# A nanobody against the strands of a BamE domain protein

The nanobody covered a patch of β-strands and adjoining loops on a bacterial protein containing an outer membrane protein assembly factor BamE domain. This surface mixed small hydrophobic side chains, tyrosine rings and charged groups.

Target sequence: MIACSRSFEHQPIGEGNVRMLVTAILLVGCAHVGSNFDATSLDWLREGTTKQEIQQKLGTPLRVGSDGGLPTWTYGYYEYRLFGDSNNKDLVLRFASDGTVKSWTFATTFPEEKKKLDPALQP

Starting nanobody: EVQLVESGGGLVQPGGSLRLSCVGSGRTLEGFYTGWYRQAPGQEPEFLARIDTGGSITYADSVKGRFTISRDLAKSTVYLQMDYLKPEDTAVYYCNAINIDEPDFAWGQGTQVTVSS

In silico complex, binder last:
Amino acid sequence: MIACSRSFEHQPIGEGNVRMLVTAILLVGCAHVGSNFDATSLDWLREGTTKQEIQQKLGTPLRVGSDGGLPTWTYGYYEYRLFGDSNNKDLVLRFASDGTVKSWTFATTFPEEKKKLDPALQP
Amino acid sequence: EVQLVESGGGLVQPGGSLRLSCVGSGRTLEGFYTGWYRQAPGQEPEFLARIDTGGSITYADSVKGRFTISRDLAKSTVYLQMDYLKPEDTAVYYCNAINIDEPDFAWGQGTQVTVSS
Repeated sequence: MIACSRSFEHQPIGEGNVRMLVTAILLVGCAHVGSNFDATSLDWLREGTTKQEIQQKLGTPLRVGSDGGLPTWTYGYYEYRLFGDSNNKDLVLRFASDGTVKSWTFATTFPEEKKKLDPALQP
Repeated sequence: EVQLVESGGGLVQPGGSLRLSCVGSGRTLEGFYTGWYRQAPGQEPEFLARIDTGGSITYADSVKGRFTISRDLAKSTVYLQMDYLKPEDTAVYYCNAINIDEPDFAWGQGTQVTVSS
């Protein structure tokens, strides 16, 4: 069963029932599509990586597609929150005719992953 | 933009049944993941059931066999039939709808279910 990441550490504010209601509403708005694949260690992914290796590391793709007649696989993780930012990431793999990886695209809105991809980004 | 409104909540005795409805508007629900969640006070939100875009259904273990999700795309409505209700099913029940391709999503405002003698 897939659940959103729970904890946002906030500054403690010892106010009454109004603060509790806001916190409860934030927790309610969490849903996911896809699996939160590990994007911190994609260094194993290269031209020539096999479909078998990808499935062993990432499991079953969320989508299977085609780009110019060549297969594509998409791994994705999409959060949907009632309050606060909804974050997502996806990895699109494009395969050569021999069934090995030709290229890939990774995109993310998660702040720590964005900073890792482009350290020049200002907070 | 899709909008959702839940209804059908209320007070019921243990062992009873309720049927929740979630009516969508603004867009057809075709192509959306549609599902039900619940939250009791002071607890983490709990996933209950979902219909994927292709019609495949997933249930949480805690409600499998007692709850049944269904939908009627022509009426833009998602249902949750809840049978053999227990006091621990007491919560606010929320529906959601998610489209990742033509991106859009919504949560309903929730409907209270209370299971008590």

All structures and binding changes here were predicted for each variant, not measured. Numbering runs sequentially along each chain rather than by an antibody scheme.

At the start, the nanobody's framework residue W107 lay across the target's G29 to A31, R81 and L82. From the CDR3 loop, I98, I100 and F105 together covered target V33, Y78 and Y80, while D101 formed a salt bridge with target R63. Each step was made from, and compared with, the best design so far, called the reference. All substitutions were in the nanobody.

## The surface around target A31, V33 and Y80

Step 1 combined N96W, I100T and F105G, and computed binding went up. In CDR3, N96 had only grazed target A31, whereas the larger tryptophan rested against both A31 and M1. T100 kept the isoleucine's contacts with target V33 and Y78 and added a hydrogen bond to R63.

Glycine gave up most of the contact with target Y80, but the neighboring D104 gained a backbone hydrogen bond to it, perhaps because the loop could settle closer. Binder I98 also reached target A31 and H32, although R50 lost its hydrogen bond to the H32 backbone. All three substitutions were carried forward and shared the credit.

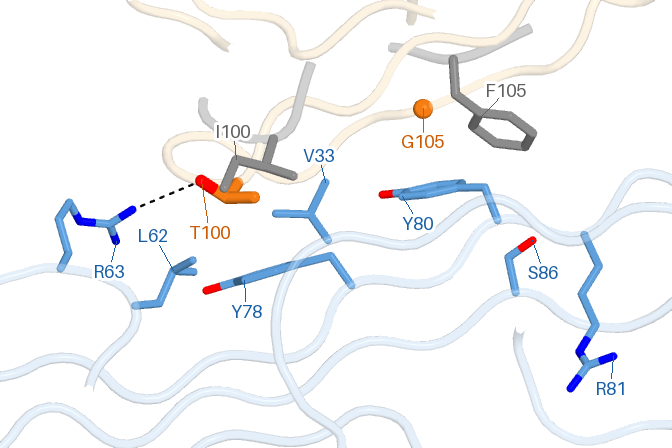
I100T and F105G near target V33, R63, Y78 and Y80, with old side chains gray, new ones orange and target residues blue. Throughout, dashed lines are the polar contacts of just the one model drawn; only those that persist from model to model count as bonds in the text.

Step 2, Y33I in CDR1 with I98L in CDR3, came out behind in the prediction. Isoleucine did not maintain the tyrosine's contact with target V33, and L98 kept target V33 and Y80 but lost A31 and H32. The nanobody shifted, gaining contacts at target R63 and Y78 while losing the hydrogen bonds from its own Y37 and T100. Leucine differs from isoleucine only in branching, so shape may have mattered alongside hydrophobicity.

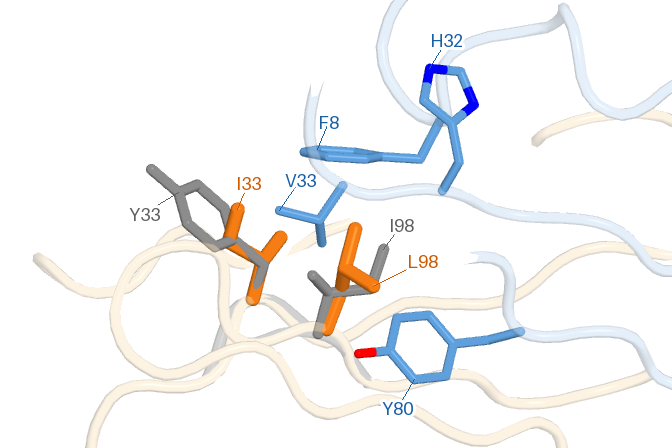
Y33I and I98L near target H32, V33 and Y80, with the old binder laid onto the new pose.

Step 3 paired I98L with P103L, and computed binding fell sharply. In the reference, I98 sat among target A31, H32, V33 and Y80, while P103 in CDR3 only skimmed Y78, Y80 and N88. The variant could not be placed reliably, leaving its contacts unknown. Removing proline's rigidity may have compounded a poorer fit at position 98.

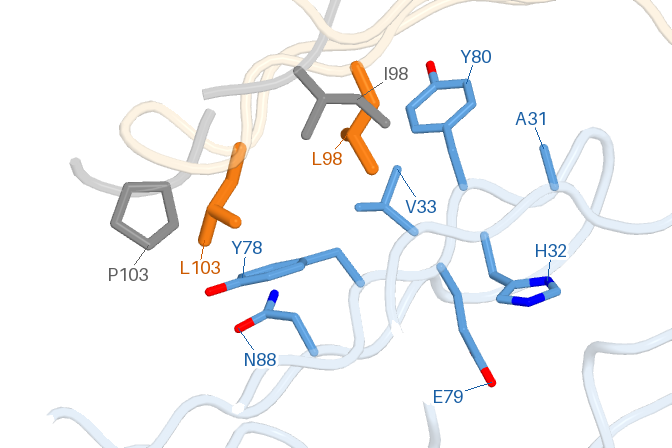
I98L and P103L beside target A31, V33, Y78, Y80 and N88.

In step 4, T58S, W96N and G105F were computed to be strongly unfavorable. Position 58 in CDR2 made no lasting target contact as either residue. The two reversions lost the tryptophan's packing against target M1 and A31 and returned a ring to Y80. Binder I98 lost target A31 and H32, and Y37 lost its hydrogen bond to the target's C30 backbone. This suggested that W96, G105 or both helped their neighbors seat.

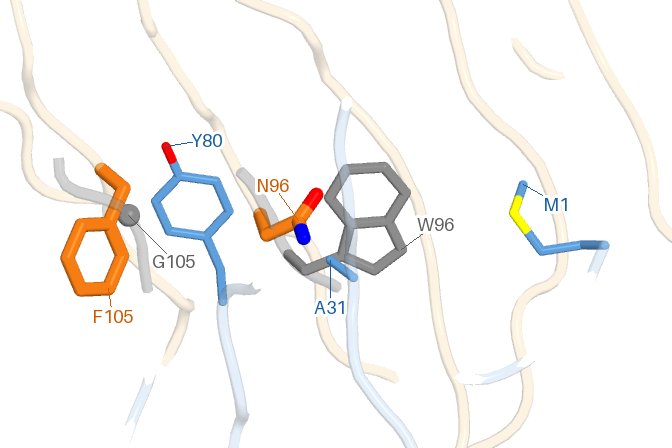
W96N and G105F with target M1, A31 and Y80.

Step 5 introduced I98F, D104L and G105E, which were expected to reduce affinity greatly. No dependable bound arrangement emerged. Phenylalanine may have been too bulky for the isoleucine's place between target V33 and Y80, and glutamate added size and charge where glycine had lain close to Y80.

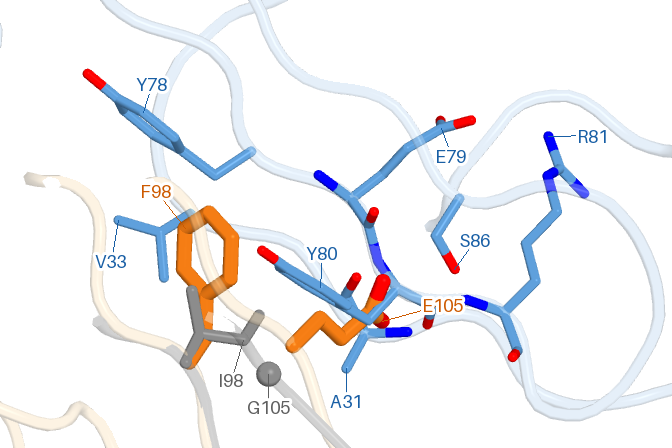
I98F and G105E near target A31, V33 and Y80, with the variant laid onto the reference pose.

With D104Y and G105Y in step 6, computed binding dropped steeply. The reference had a backbone hydrogen bond from D104 to target Y80, but the variant's position was uncertain. Such a bond requires the two chains to approach closely, which adjacent aromatic rings could have prevented.

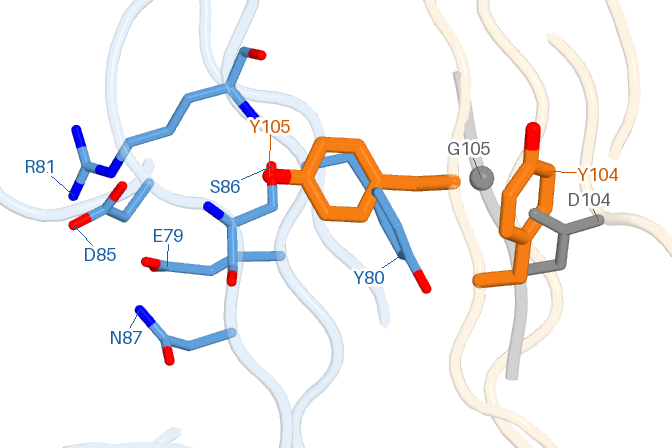
D104Y and G105Y overlaid on the reference pose beside target E79, Y80, R81 and S86.

## Target M1 and the charged residues R63 and D90

Step 7, comprising Y33N, R50Y and A106S, came out far behind in the prediction. Binder Y33 had leaned on target V33, R50 in CDR2 had touched target M1, and A106 in CDR3 had brushed target Y80. Asparagine offers a valine much less nonpolar surface than tyrosine does, but without a trustworthy model of the complex the cause stayed open.

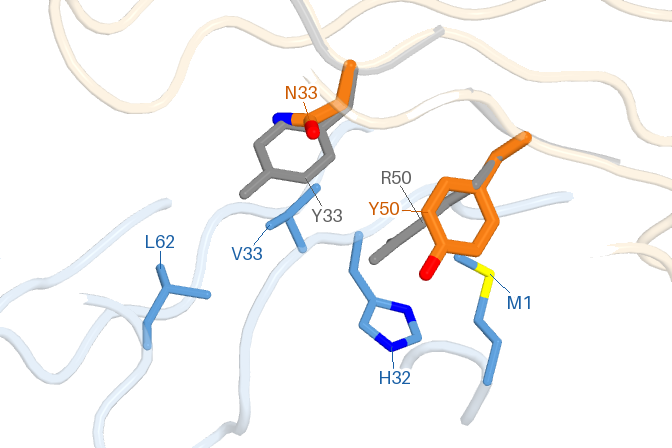
Y33N and R50Y overlaid on the reference pose near target M1, H32 and V33.

Step 8 made W96E, D101N and G105Y, a set computed to be highly unfavorable. The new contacts could not be established. Glutamate put a charge where tryptophan had covered the target's nonpolar M1 and A31, asparagine removed the charge that paired with target R63, and tyrosine added bulk near target Y80. Any of these could have contributed.

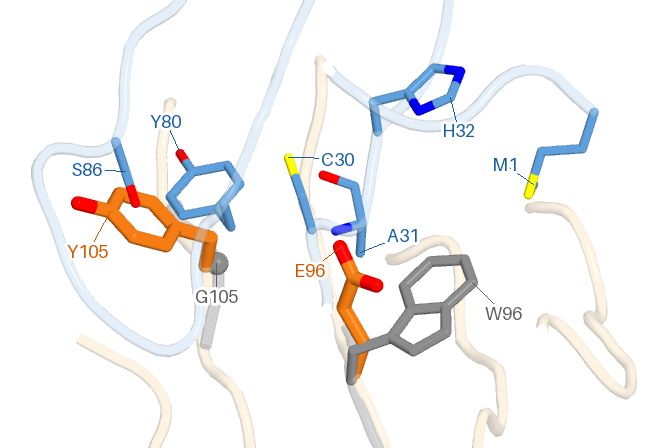
W96E and G105Y on the reference pose, with target M1, A31 and Y80.

Step 9 brought R50M and P103K, which were expected to enhance affinity. Methionine lay against target M1 much as arginine had. Where proline had made only glancing contact, K103 formed a backbone hydrogen bond with target Y80, rested on N88 and made a salt bridge with D90. Lysine has both a backbone NH and a long, positively charged side chain, which proline lacks, so it seemed the likelier contributor. Both substitutions entered the reference.

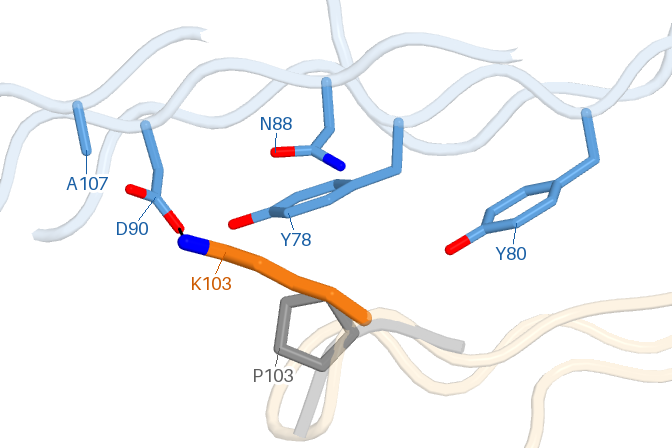
P103K among target Y78, Y80, N88 and D90.

In step 10, M50R with D101Y came out ahead in the prediction. The restored arginine only brushed target M1, H32 and V33, and binder K103 lost its contact with target N88. Y101 replaced the salt bridge to target R63 with a hydrogen bond and packing. An aromatic ring can lie against arginine's flat charged group, a plausible source of the gain, although this substitution was not tested alone. The variant became the reference.

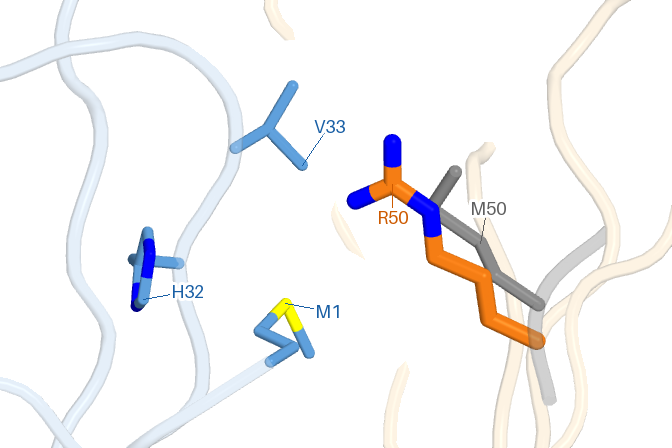
M50R beside target M1, H32 and V33.

## CDR1 and CDR3 over target V33

Step 11 combined Y33F with I98D, and computed binding went far down. Both original residues had contacted target V33, and the variant found no convincing placement. Phenylalanine removed only a hydroxyl, whereas aspartate brought a charge into the largely nonpolar surroundings of target A31, V33 and Y80. Stripping water from that charge would be costly, though Y33F could not be assumed harmless.

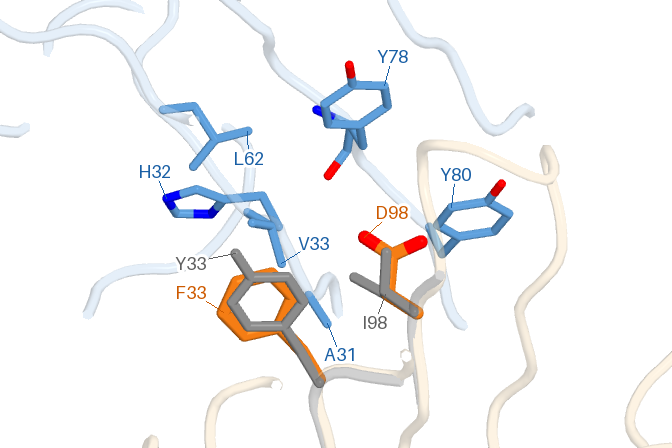
Y33F and I98D on the reference pose, near target A31, H32, V33 and Y80.

For step 12, Y33A, W96I and D104R were expected to cut affinity severely. Smaller side chains replaced the rings that had covered target V33, M1 and A31, and the charge was reversed at a position whose backbone had bonded to target Y80. Lost hydrophobic coverage was a reasonable explanation, but the modelled complex was too uncertain to confirm it.

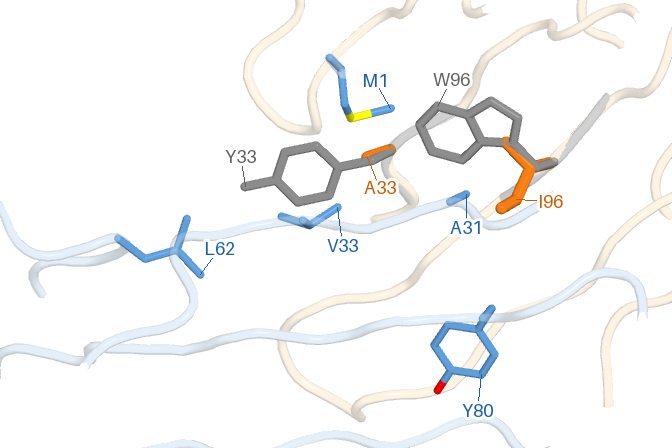
Y33A and W96I overlaid on the reference pose beside target M1, A31 and V33.

## CDR3 along target R63, Y78 and Y80

Step 13, Y101D with K103L, was computed to be very unfavorable. D101 recovered its salt bridge with target R63 in place of the tyrosine's contacts. Leucine preserved the packing against target Y78 and the backbone hydrogen bond to Y80, but could not pair with D90. Since that backbone bond survived, the loss probably reflected the side chains: the ring at 101, the charge at 103, or both.

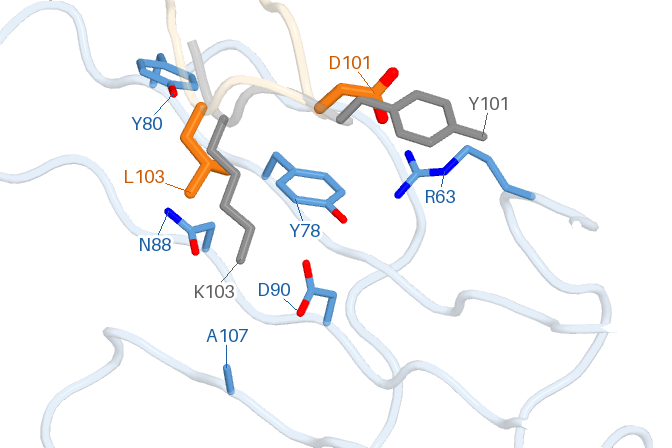
Y101D and K103L with target R63, Y78, Y80 and D90.

After R50I, Y101W and G105M in step 14, computed binding went down by a wide margin. I50 had no stable contact, and W101 lay against target R63 without a hydrogen bond. Methionine reached target Y80, but the nanobody shifted: I98 left that tyrosine, and K103 and D104 lost their backbone hydrogen bonds to it, although K103 regained target N88. A side chain at 105 appeared to hold the loop away from the target strand.

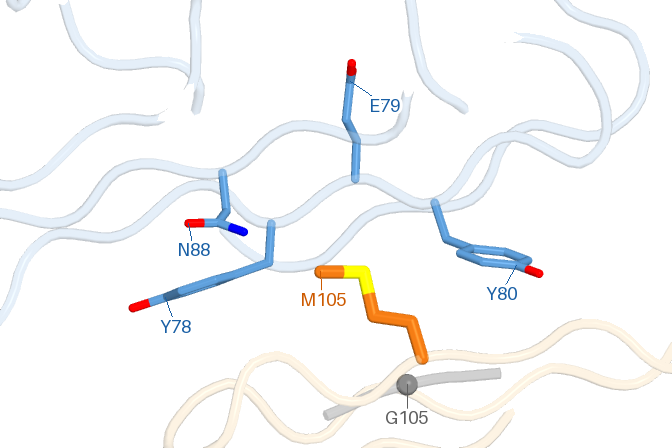
G105M near target Y78, E79, Y80 and N88.

Step 15 introduced I98T, T100V and Y101N, and the variant finished far behind in the prediction. Its binding position was unresolved. Threonine made position 98 smaller and more polar, valine removed the hydroxyl available at 100 for bonding to target R63, and asparagine removed the ring beside that arginine. Both hydrophobic and polar contacts may therefore have suffered.

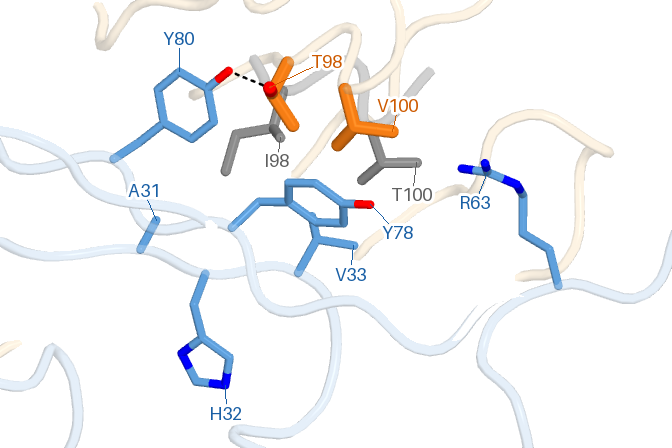
I98T and T100V among target A31, V33, R63, Y78 and Y80.

Step 16 paired Y33F with G105R, and a large reduction in affinity was expected. Binder Y33 had touched target V33 and G105 had grazed target Y80, but no reliable structure showed what replaced those contacts. Crowding by arginine would fit the other results at position 105, though the missing tyrosine hydroxyl might also have mattered.

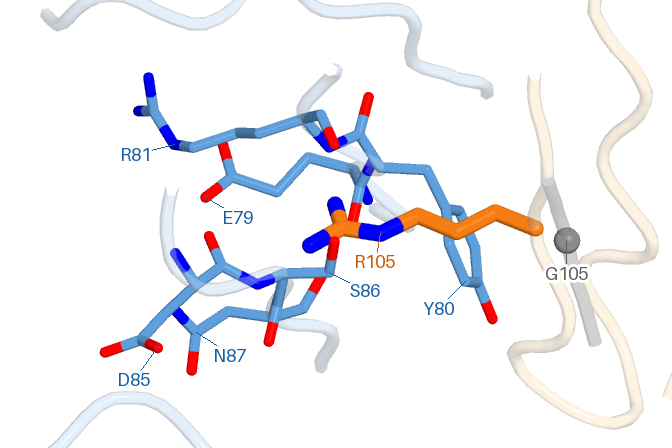
G105R on the reference pose, beside target E79, Y80, R81 and S86.

In step 17, Y101D and G105F sent computed binding sharply down. Aspartate again formed a salt bridge with target R63, and phenylalanine pressed against target Y80. As in the methionine variant, K103 regained target N88 while both K103 and D104 lost their backbone hydrogen bonds to Y80. The repetition suggested that side-chain packing at 105 came at the expense of backbone pairing.

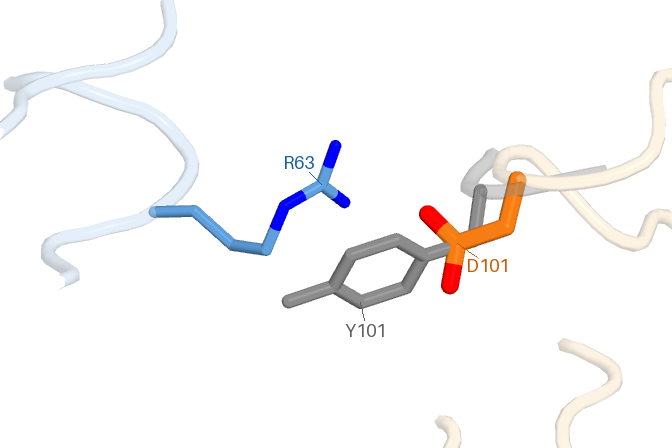
Y101D beside target R63.

## The whole interface

The best design was the one from step 10, carrying N96W, I100T, D101Y, P103K and F105G. It came out far ahead of the start in the prediction, and its interface was modelled with moderate confidence.

Final nanobody: EVQLVESGGGLVQPGGSLRLSCVGSGRTLEGFYTGWYRQAPGQEPEFLARIDTGGSITYADSVKGRFTISRDLAKSTVYLQMDYLKPEDTAVYYCWAINTYEKDGAWGQGTQVTVSS

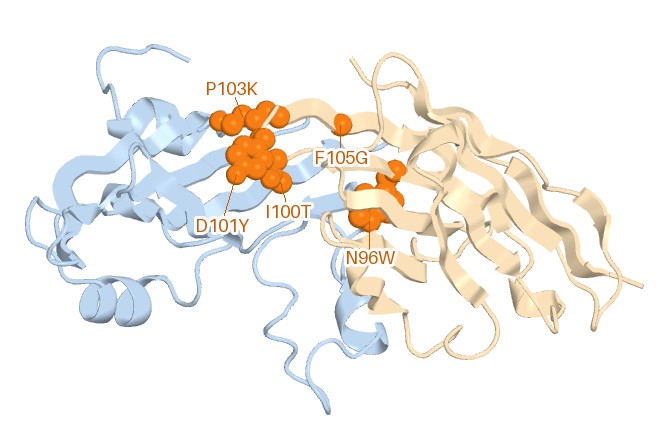
The final complex, with the target pale blue, the binder pale orange and side chains that differ from the start as orange spheres.

The predictions favored a binder that covered the target's nonpolar surface with well-fitted side chains: a large aromatic W96 over target M1 and A31, a β-branched I98 among A31, H32, V33 and Y80, and Y33 against target V33. The framework, which was never varied, extended this coverage through P45, F47, Y94 and W107, with Y37 and W107 also hydrogen bonding to the target's backbone.

Around that center, the favored design met target R63 with a small hydroxyl-bearing T100 and an aromatic, hydrogen-bonding Y101, and met target D90 with a positive K103. The backbones of K103 and D104 bonded to target Y80, apparently helped by the absence of a side chain at G105.

The predictions disfavored variants with bulk at binder position 105, smaller or charged residues at 96, or any replacement tried for Y33, I98 or D104. Because substitutions always came in groups, these preferences remained inferences from recurring patterns. Overall, the predictions favored keeping the CDR3 backbone paired with target Y80 over adding another side-chain contact there.